# Mutating a minibinder against an Aeromonas InsJ-like protein

The target was the insertion element IS150 protein InsJ-like helix-turn-helix domain-containing protein from Aeromonas.

Target sequence: MTTNEKVARRKLSLLELAKELNNVSKACKLIGYSRQQFYEIRRNYQTYGAEGLLDKLPGCKGAHPNRVAPEIEQAILDYSLTRPTQGPLRVAQELALQGINVSAGGVRGVWQRHDLLSKHDRLLRLEKTHREQTIELNDEQIRLLERFSPRLAP

Starting binder: SMREMERKRRMIKIMKILLKMLFAENDVDEEFEDKILELVEKGGFEEAAEELVKNHLDKILRKFMKMMEEVMEDL

Modelled complex:
Amino acid sequence: MTTNEKVARRKLSLLELAKELNNVSKACKLIGYSRQQFYEIRRNYQTYGAEGLLDKLPGCKGAHPNRVAPEIEQAILDYSLTRPTQGPLRVAQELALQGINVSAGGVRGVWQRHDLLSKHDRLLRLEKTHREQTIELNDEQIRLLERFSPRLAP
Amino acid sequence: SMREMERKRRMIKIMKILLKMLFAENDVDEEFEDKILELVEKGGFEEAAEELVKNHLDKILRKFMKMMEEVMEDL
Repeated sequence: MTTNEKVARRKLSLLELAKELNNVSKACKLIGYSRQQFYEIRRNYQTYGAEGLLDKLPGCKGAHPNRVAPEIEQAILDYSLTRPTQGPLRVAQELALQGINVSAGGVRGVWQRHDLLSKHDRLLRLEKTHREQTIELNDEQIRLLERFSPRLAP
Repeated sequence: SMREMERKRRMIKIMKILLKMLFAENDVDEEFEDKILELVEKGGFEEAAEELVKNHLDKILRKFMKMMEEVMEDL
């Protein structure tokens, strides 16, 4: 995981923790940010989604006002099956680093439309695609399919 | 009671938030992270701690416990 990805994870944890504790100051103390930094991080996340948590310039809003192009939607689907246990924020972060500008909300929207919201659903889709299309799988995909496949469980 | 169940659910949520951060910062494998998070969700806290120690992640366990002590002051 890159330094930027680790920082983004830490910032997301700050926002989530402040919400669960209902205490911004305590969350800031625990995670190691000032209250000023907290409000800036929250504003950037609300404006730009996952991209706003990176230390890169947020050149546009976190989501486009238009629907994702079919090429972008397919890129989200393909990447989601490469790492089927990753959440939508992490998927969005990884795609942004590859130059594909999508928000976590955009990733979740694509998943909802394709019935991929749970990682179990993504693993099932990967298993189906592998059976039907004889696609090349990486070692991680093979281990995950063997572990979560209903056919491989006793 | 419903208040006890809500407090327990909130505590588990906080534990998962902190563990996700600590695992990311220490480059912990995603498969292992999912295993630990599932144990925590089911209330298997002792088993989760044993898995962390067995996999040489006792530093993460110590930091997590220290952070949880501060969280408990609020709850």

All structures and binding effects here were computed rather than measured, so they may be mistaken.

## Lys8Val, Lys13Arg, Lys20Arg and Phe32Val

In binder helix 1, Lys13 rested against target Glu20 and Lys20 grazed target Arg9. Binder Lys8 and Phe32 had no steady target contact.

This mutant was a better predicted binder and became the parent. Arg13 kept the packing and added a salt bridge to target Glu20, although binder Glu73 lost its bridge to target Lys26. Arginine's longer reach plausibly helped, but that mutation was not tested alone.

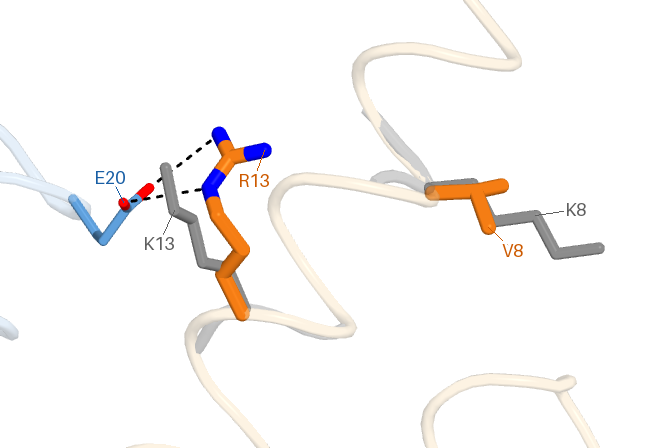
Lys13Arg and Lys8Val with target Glu20, showing old side chains in gray, new ones in orange and target residues in blue. Only one of the repeated predictions is pictured each time, with dashes for its possible hydrogen bonds; the text follows the consensus of the predictions, so the two can differ.

## Arg20Glu, Ala24Glu, Glu25Gln and Asp27Trp

Around the end of helix 1, binder Glu25 and Asp27 formed salt bridges with target Arg10 and Lys6, respectively. Binder Ala24 touched target Met1 and Arg9, and binder Arg20 brushed the latter.

The combination was predicted to be very harmful. No reliable binding pose emerged, though removing two acids that paired with basic target residues was a likely cause.

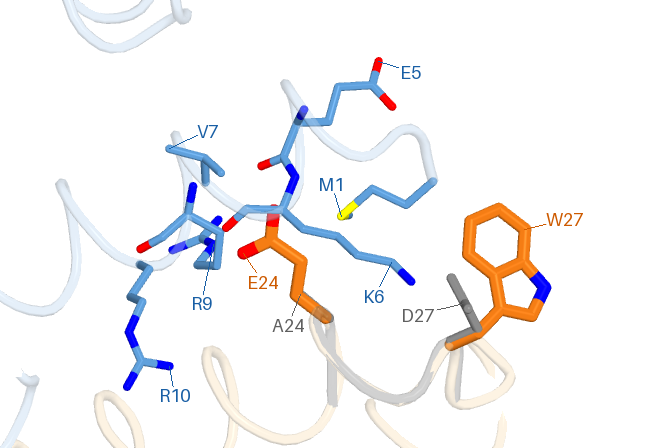
Asp27Trp and Ala24Glu overlaid on the parent's pose, with target Met1, Lys6, Arg9 and Arg10.

## Arg9Glu and Asp29Ser

Neither binder Arg9 in helix 1 nor Asp29 in the following loop engaged the target. Changing them was predicted to be harmless, and the parent stayed. The replacements also made no steady contact, probably explaining why even a charge reversal was tolerated.

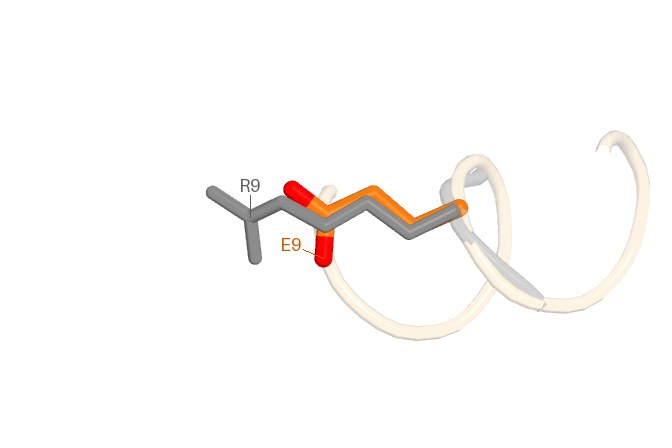
Arg9Glu, with no target residue close enough to draw.

## Ile14His and Met67Ile

Binder Ile14 in helix 1 lay against target Glu20, and binder Met67 in helix 4 against target Leu30.

The result was a far poorer predicted binder that could not be placed with confidence. A polar ring may have fitted badly at position 14, or branched isoleucine may have lacked methionine's reach.

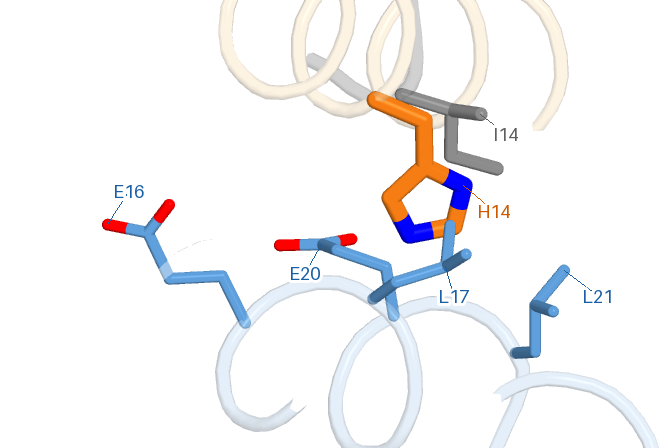
Ile14His overlaid on the parent's pose, with target Glu16, Leu17, Glu20 and Leu21.

## Ile14Arg, Glu25Thr, Asp27Glu and Asp74Ser

Binder Ile14 touched target Glu20, while binder Glu25, Asp27 and Asp74 paired with target Arg10, Lys6 and Lys26, respectively.

Together these mutations were predicted to be strongly harmful. Arg14 bridged to target Glu20 and touched target Leu21, but the pose shifted and the three acidic positions lost their bridges. Binder Arg10 also lost its hydrogen bond to target Glu20. The new charge pair apparently could not offset such widespread losses.

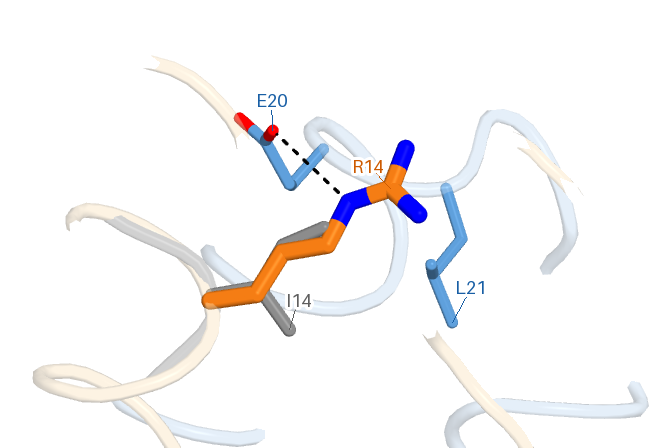
Ile14Arg with target Glu20 and Leu21.

## Arg10Tyr, Ala24Ile, Glu70Ala and Asp74Pro

Binder Arg10 hydrogen-bonded to the backbone of target Glu20, and binder Ala24 met target Met1 and Arg9. In binder helix 4, Glu70 and Asp74 held target Lys26, with Glu70 also touching target Leu30.

This was a much poorer predicted binder. Ile24 kept alanine's partners, but Tyr10 and Ala70 made only glancing contact and Pro74 nothing steady. Lost polar interactions, and perhaps proline's disruption of the helix, seemed to outweigh new contacts from binder Ile14 and Val71.

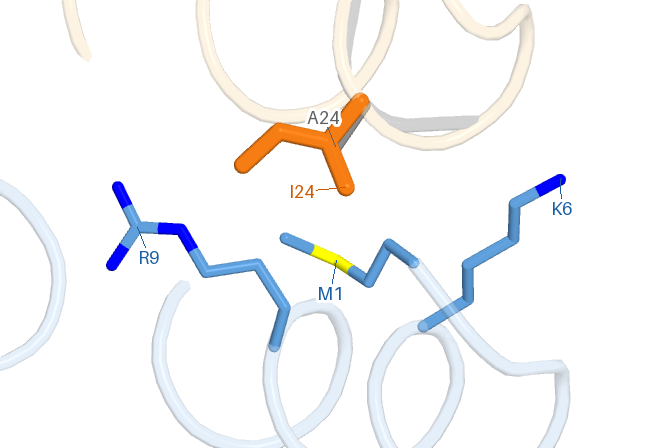
Ala24Ile with target Met1, Lys6 and Arg9.

## Arg10Glu, Leu18Met, Asp27Phe and Glu70Gln

The parent's Arg10 bonded to target Glu20, its Leu18 skimmed target Leu17 and Ile31, its Asp27 paired with target Lys6, and its Glu70 met target Lys26 and Leu30.

The set was predicted to be very harmful. Gln70 preserved the old contacts and Met18 settled against target Leu17. However, Glu10 put a negative charge beside target Glu20, and Phe27 traded a salt bridge for packing against target Met1 and Lys6. Poorer charge matching was the likely cost.

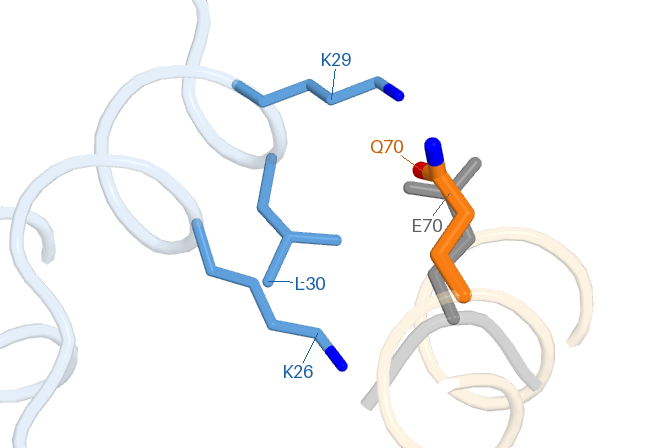
Glu70Gln with target Lys26, Lys29 and Leu30.

## Arg10Leu, Ile17Ala, Ala24Gly and Val71Tyr

Binder Ile17 nestled among target Ser13, Glu16 and Leu17, between the contacts made by binder Arg10 and Ala24. Binder Val71 only grazed target Leu21 and Leu30.

A far poorer predicted binder resulted, with no dependable pose. Shrinking positions 17 and 24 probably removed useful packing, and leucine's side chain could not supply arginine's hydrogen bond.

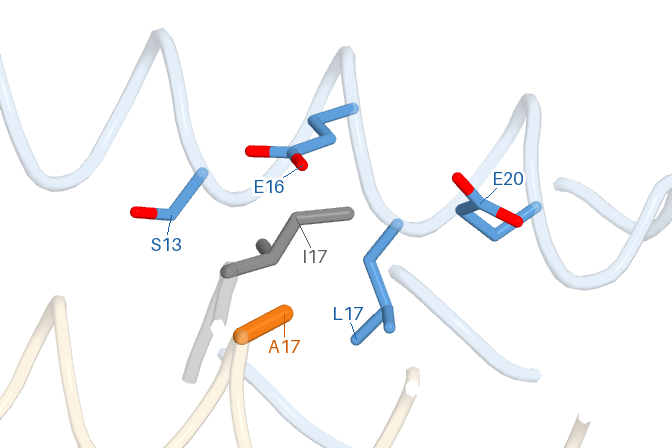
Ile17Ala with target Ser13, Glu16, Leu17 and Glu20.

## Ile14Val and Gly44Asp

Binder Ile14 leaned on target Glu20, whereas binder Gly44 sat in a loop without steady target contact.

The pair was predicted to be helpful, making this mutant the new parent. Val14 touched both Leu17 and Glu20 of the target, and Asp44 stayed unengaged. Binder Glu73 regained its bridge to target Lys26. Binder Asp74 moved its packing from target Lys26 to Leu21 and hydrogen-bonded to target Asn23. A smaller hydrophobic residue may have let both helices seat better, though valine's effect was not isolated.

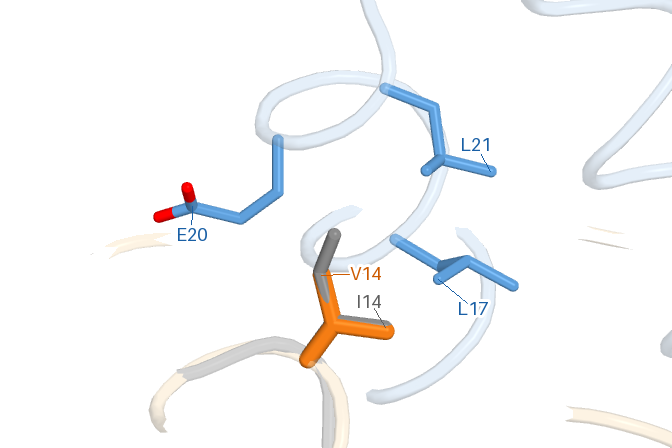
Ile14Val with target Leu17, Glu20 and Leu21.

## Ile17Thr, Glu25Met, Met67Tyr and Glu70Lys

Binder Ile17 contacted target Ser13, Glu16 and Leu17, and binder Glu25 paired with target Arg10. Binder Met67 and Glu70 covered target Leu30.

This mutant was a poorer predicted binder. Thr17 hydrogen-bonded to target Glu16 but let go of Leu17, and Met25 could not form the salt bridge. Tyr67 and Lys70 retained their predecessors' contacts, so the helix 1 mutations looked more responsible.

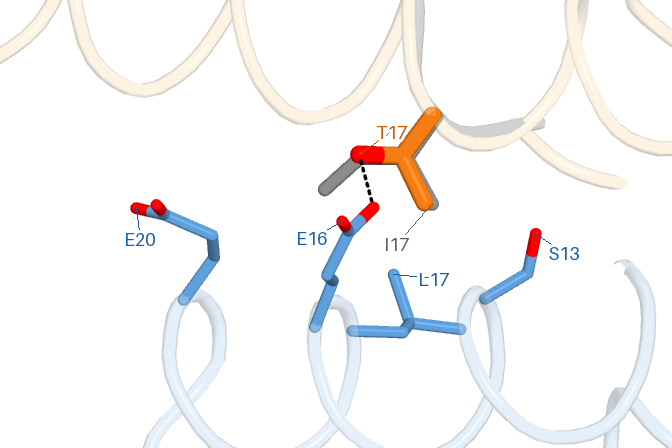
Ile17Thr with target Ser13, Glu16, Leu17 and Glu20.

## Leu18Lys, Met21Leu, Glu73Ser and Leu75Lys

Binder Leu18 bordered target Leu17, Leu30 and Ile31, while binder Met21 fitted against target Arg10, Ser13 and Ile31. The binder's Glu73 paired with target Lys26, and its Leu75 touched target Leu21.

These changes were predicted to be severely harmful, leaving no trustworthy pose. Placing lysines beside hydrophobic target residues was one plausible reason, since burying a charge is costly.

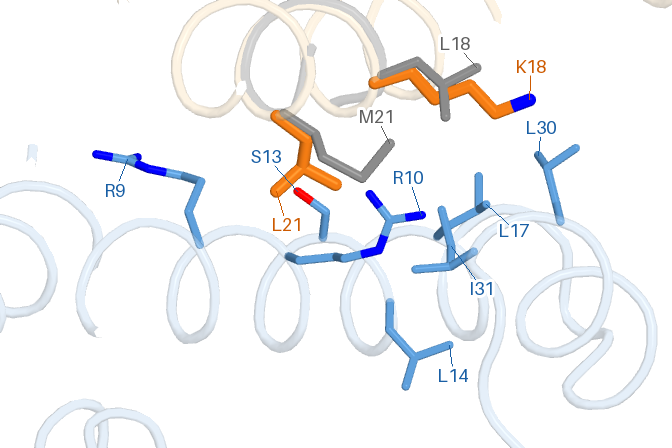
Met21Leu and Leu18Lys overlaid on the parent's pose, with target Arg10, Ser13, Leu17, Leu30 and Ile31.

## Glu30Asp, Glu31Asp, Glu38Gln and Leu75Ile

The three glutamates in binder helix 2 had no steady target partners, while the terminal Leu75 rested on target Leu21.

The mutant was neither a better nor a poorer predicted binder and was not kept. Ile75 only brushed target Leu21, and binder Arg10 lost its hydrogen bond. The contacts did not explain why this cost so little.

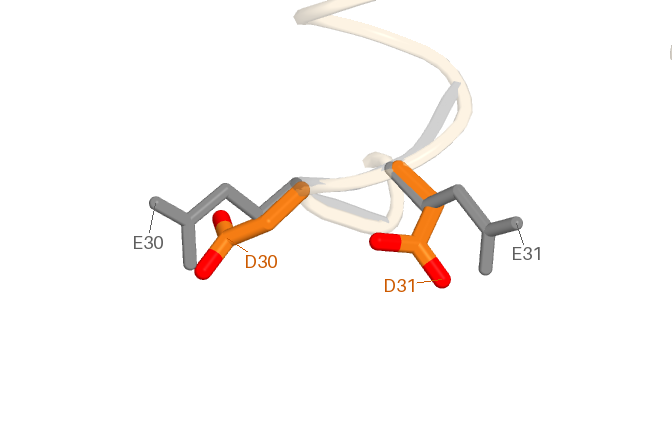
Glu30Asp and Glu31Asp, with no target residue near enough to show.

## Val8Gln, Glu31Arg, Asp34Arg and Ala49Tyr

These positions in binder helices 1 to 3 made no lasting target contact. The mutations were predicted to be harmless but were not carried forward. None of the new residues engaged the target, suggesting that these sites contributed little to recognition.

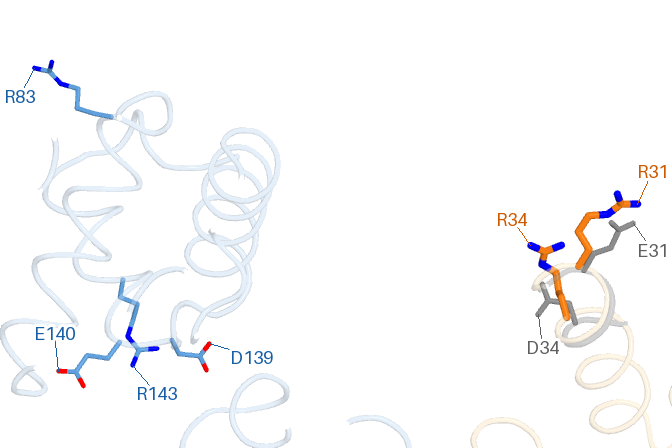
Asp34Arg and Glu31Arg with target Arg83, Asp139, Glu140 and Arg143.

## Arg10Phe and His56Gly

Binder Arg10 lay against target Glu20 and bonded to its backbone, while His56, in a binder loop, had no target partner.

The pair was predicted to be harmful. Phe10 packed against target Leu21 instead, and binder Val14 and Glu73 lost their links to target Glu20 and Lys26, respectively. Despite gains elsewhere, the ring seemed a poor substitute for a positive hydrogen-bond donor.

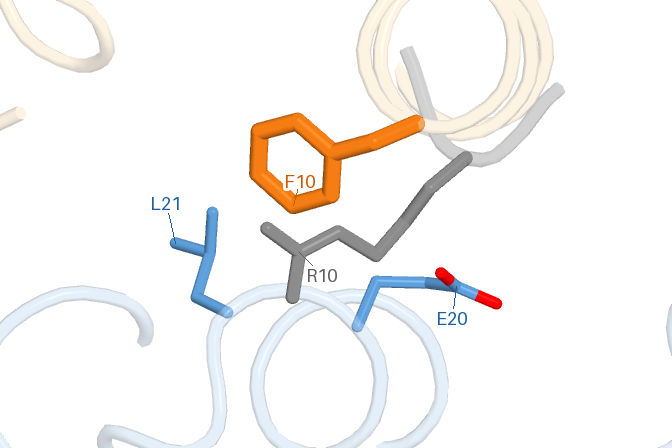
Arg10Phe with target Glu20 and Leu21.

## Arg10Lys, Asp34Arg, Glu38Asp and Lys66Ala

Of these binder residues, only Arg10 held the target, at Glu20. The mutant was a comparable predicted binder, so the parent remained. Lys10 preserved the backbone hydrogen bond, although its packing on target Glu20 lapsed, as did binder Leu75's on target Leu21. Another flexible, positive donor apparently sufficed.

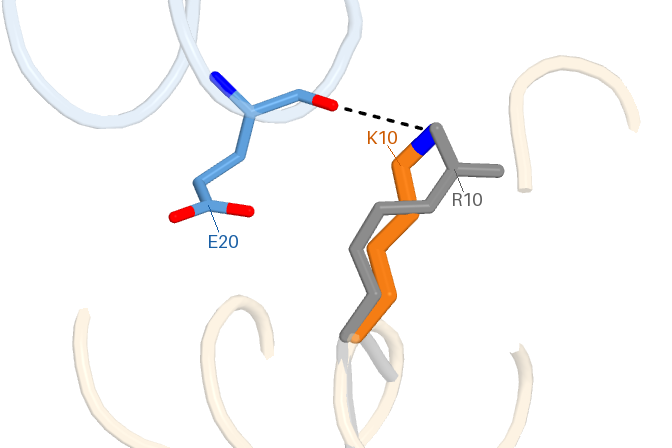
Arg10Lys with target Glu20.

## Met5Arg and Arg10Phe

In binder helix 1, Met5 had no steady target contact and Arg10 bonded to target Glu20.

Replacing them gave a poorer predicted binder. Arg5 stayed unengaged, Phe10 again turned to target Leu21, and binder Val14 lost its packing. Binder Lys63 also approached the like-charged target Arg10. The repeated pattern pointed toward phenylalanine.

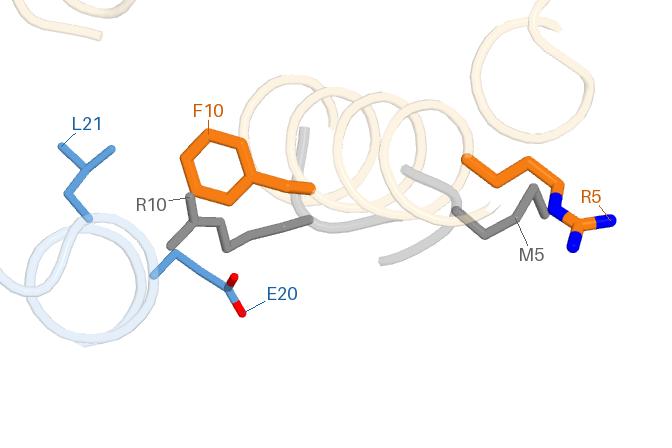
Arg10Phe and Met5Arg with target Glu20 and Leu21.

## Met21Trp, Ala24Tyr, Glu38Arg and Val71Leu

The parent's Met21 touched target Arg10, Ser13 and Ile31, its Ala24 target Met1 and Arg9, and its Val71 target Leu21. Its Glu38 had no target partner.

The combination was predicted to be highly harmful. Trp21 kept the same partners, while Tyr24 added target Glu5 and Lys6, and Leu71 added target Lys26 and Leu30. Yet binder Glu25 lost its bridge to target Arg10, and binder Asp74 and Leu75 came off target Leu21. The extra bulk may have displaced more valuable interactions.

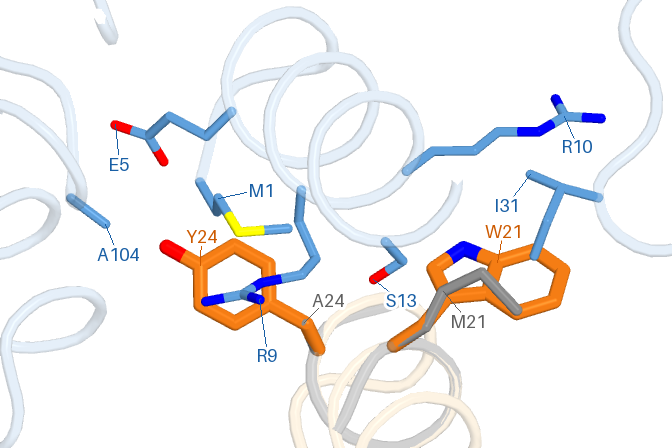
Met21Trp and Ala24Tyr with target Met1, Glu5, Arg9, Arg10, Ser13 and Ile31.

## Arg10Phe and Glu73Lys

Binder Arg10 bonded to target Glu20, and binder Glu73 paired with target Lys26.

This mutant was a poorer predicted binder. Phe10 once more favored target Leu21 as binder Val14 lost contact. Lys73 merely grazed target Lys26, although binder Glu70 gained a bridge to target Lys29. The resemblance to the other Arg10Phe mutants suggested a shared cause, leaving the charge reversal's cost unclear.

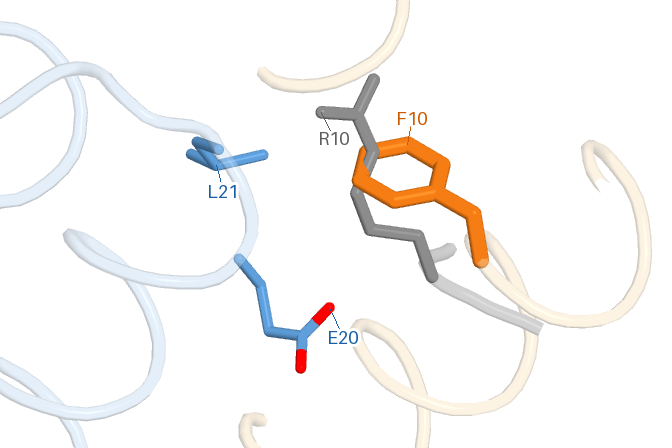
Arg10Phe alongside target Glu20 and Leu21.

## Glu30Pro, Val32Thr, Asp34Arg and Glu38Ser

All four sites lay in binder helix 2 without steady target contacts. The mutations were predicted to be harmless, and the parent was retained. The replacements likewise stayed off the interface, and proline was perhaps tolerated because it sat at the helix's start.

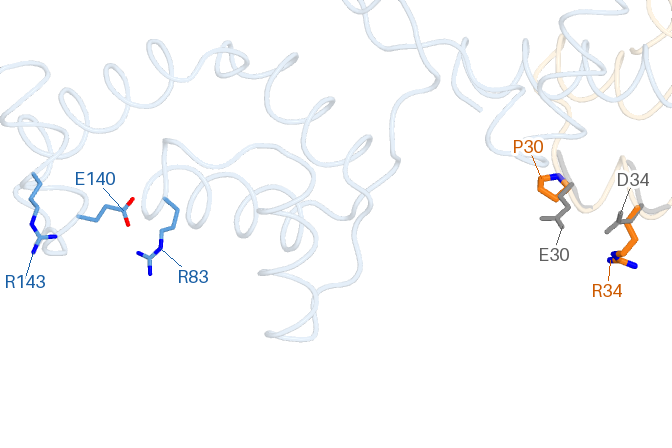
Asp34Arg and Glu30Pro with target Arg83, Glu140 and Arg143.

## What the predictions favored

The best design was the Ile14Val and Gly44Asp mutant, which also inherited Lys8Val, Lys13Arg, Lys20Arg and Phe32Val. It was a better predicted binder than the start, with a confidently modelled interface.

Final binder: SMREMERVRRMIRVMKILLRMLFAENDVDEEVEDKILELVEKGDFEEAAEELVKNHLDKILRKFMKMMEEVMEDL

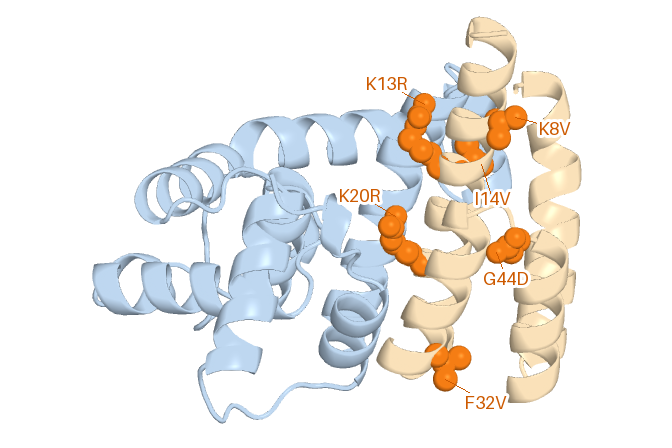
The final complex, with the target pale blue, the binder pale orange and side chains that differ from the start as orange spheres.

Binder helices 1 and 4 carried the interface, while helix 2 tolerated many changes. Because mutations came in groups, individual preferences remained inferences.

Along binder helix 1, the predictions favored arginine or lysine at 10 and arginine at 13, facing target Glu20. They favored modest hydrophobic side chains next: Val14 and Ile17 at target Leu17, Met21 at target Ile31, and small Ala24 at target Met1 and Arg9. Binder Glu25 and Asp27 then matched target Arg10 and Lys6.

At the binder's other end, the favored design set acids at 73 and 74 beside target Lys26, Val71 and Leu75 on target Leu21, and Met67 and a long side chain at 70 on target Leu30.

The predictions argued against aromatic or acidic residues at binder position 10, polar residues at 14, 17 and 18, bulky rings at 21 and 24, and giving up salt bridges for extra packing.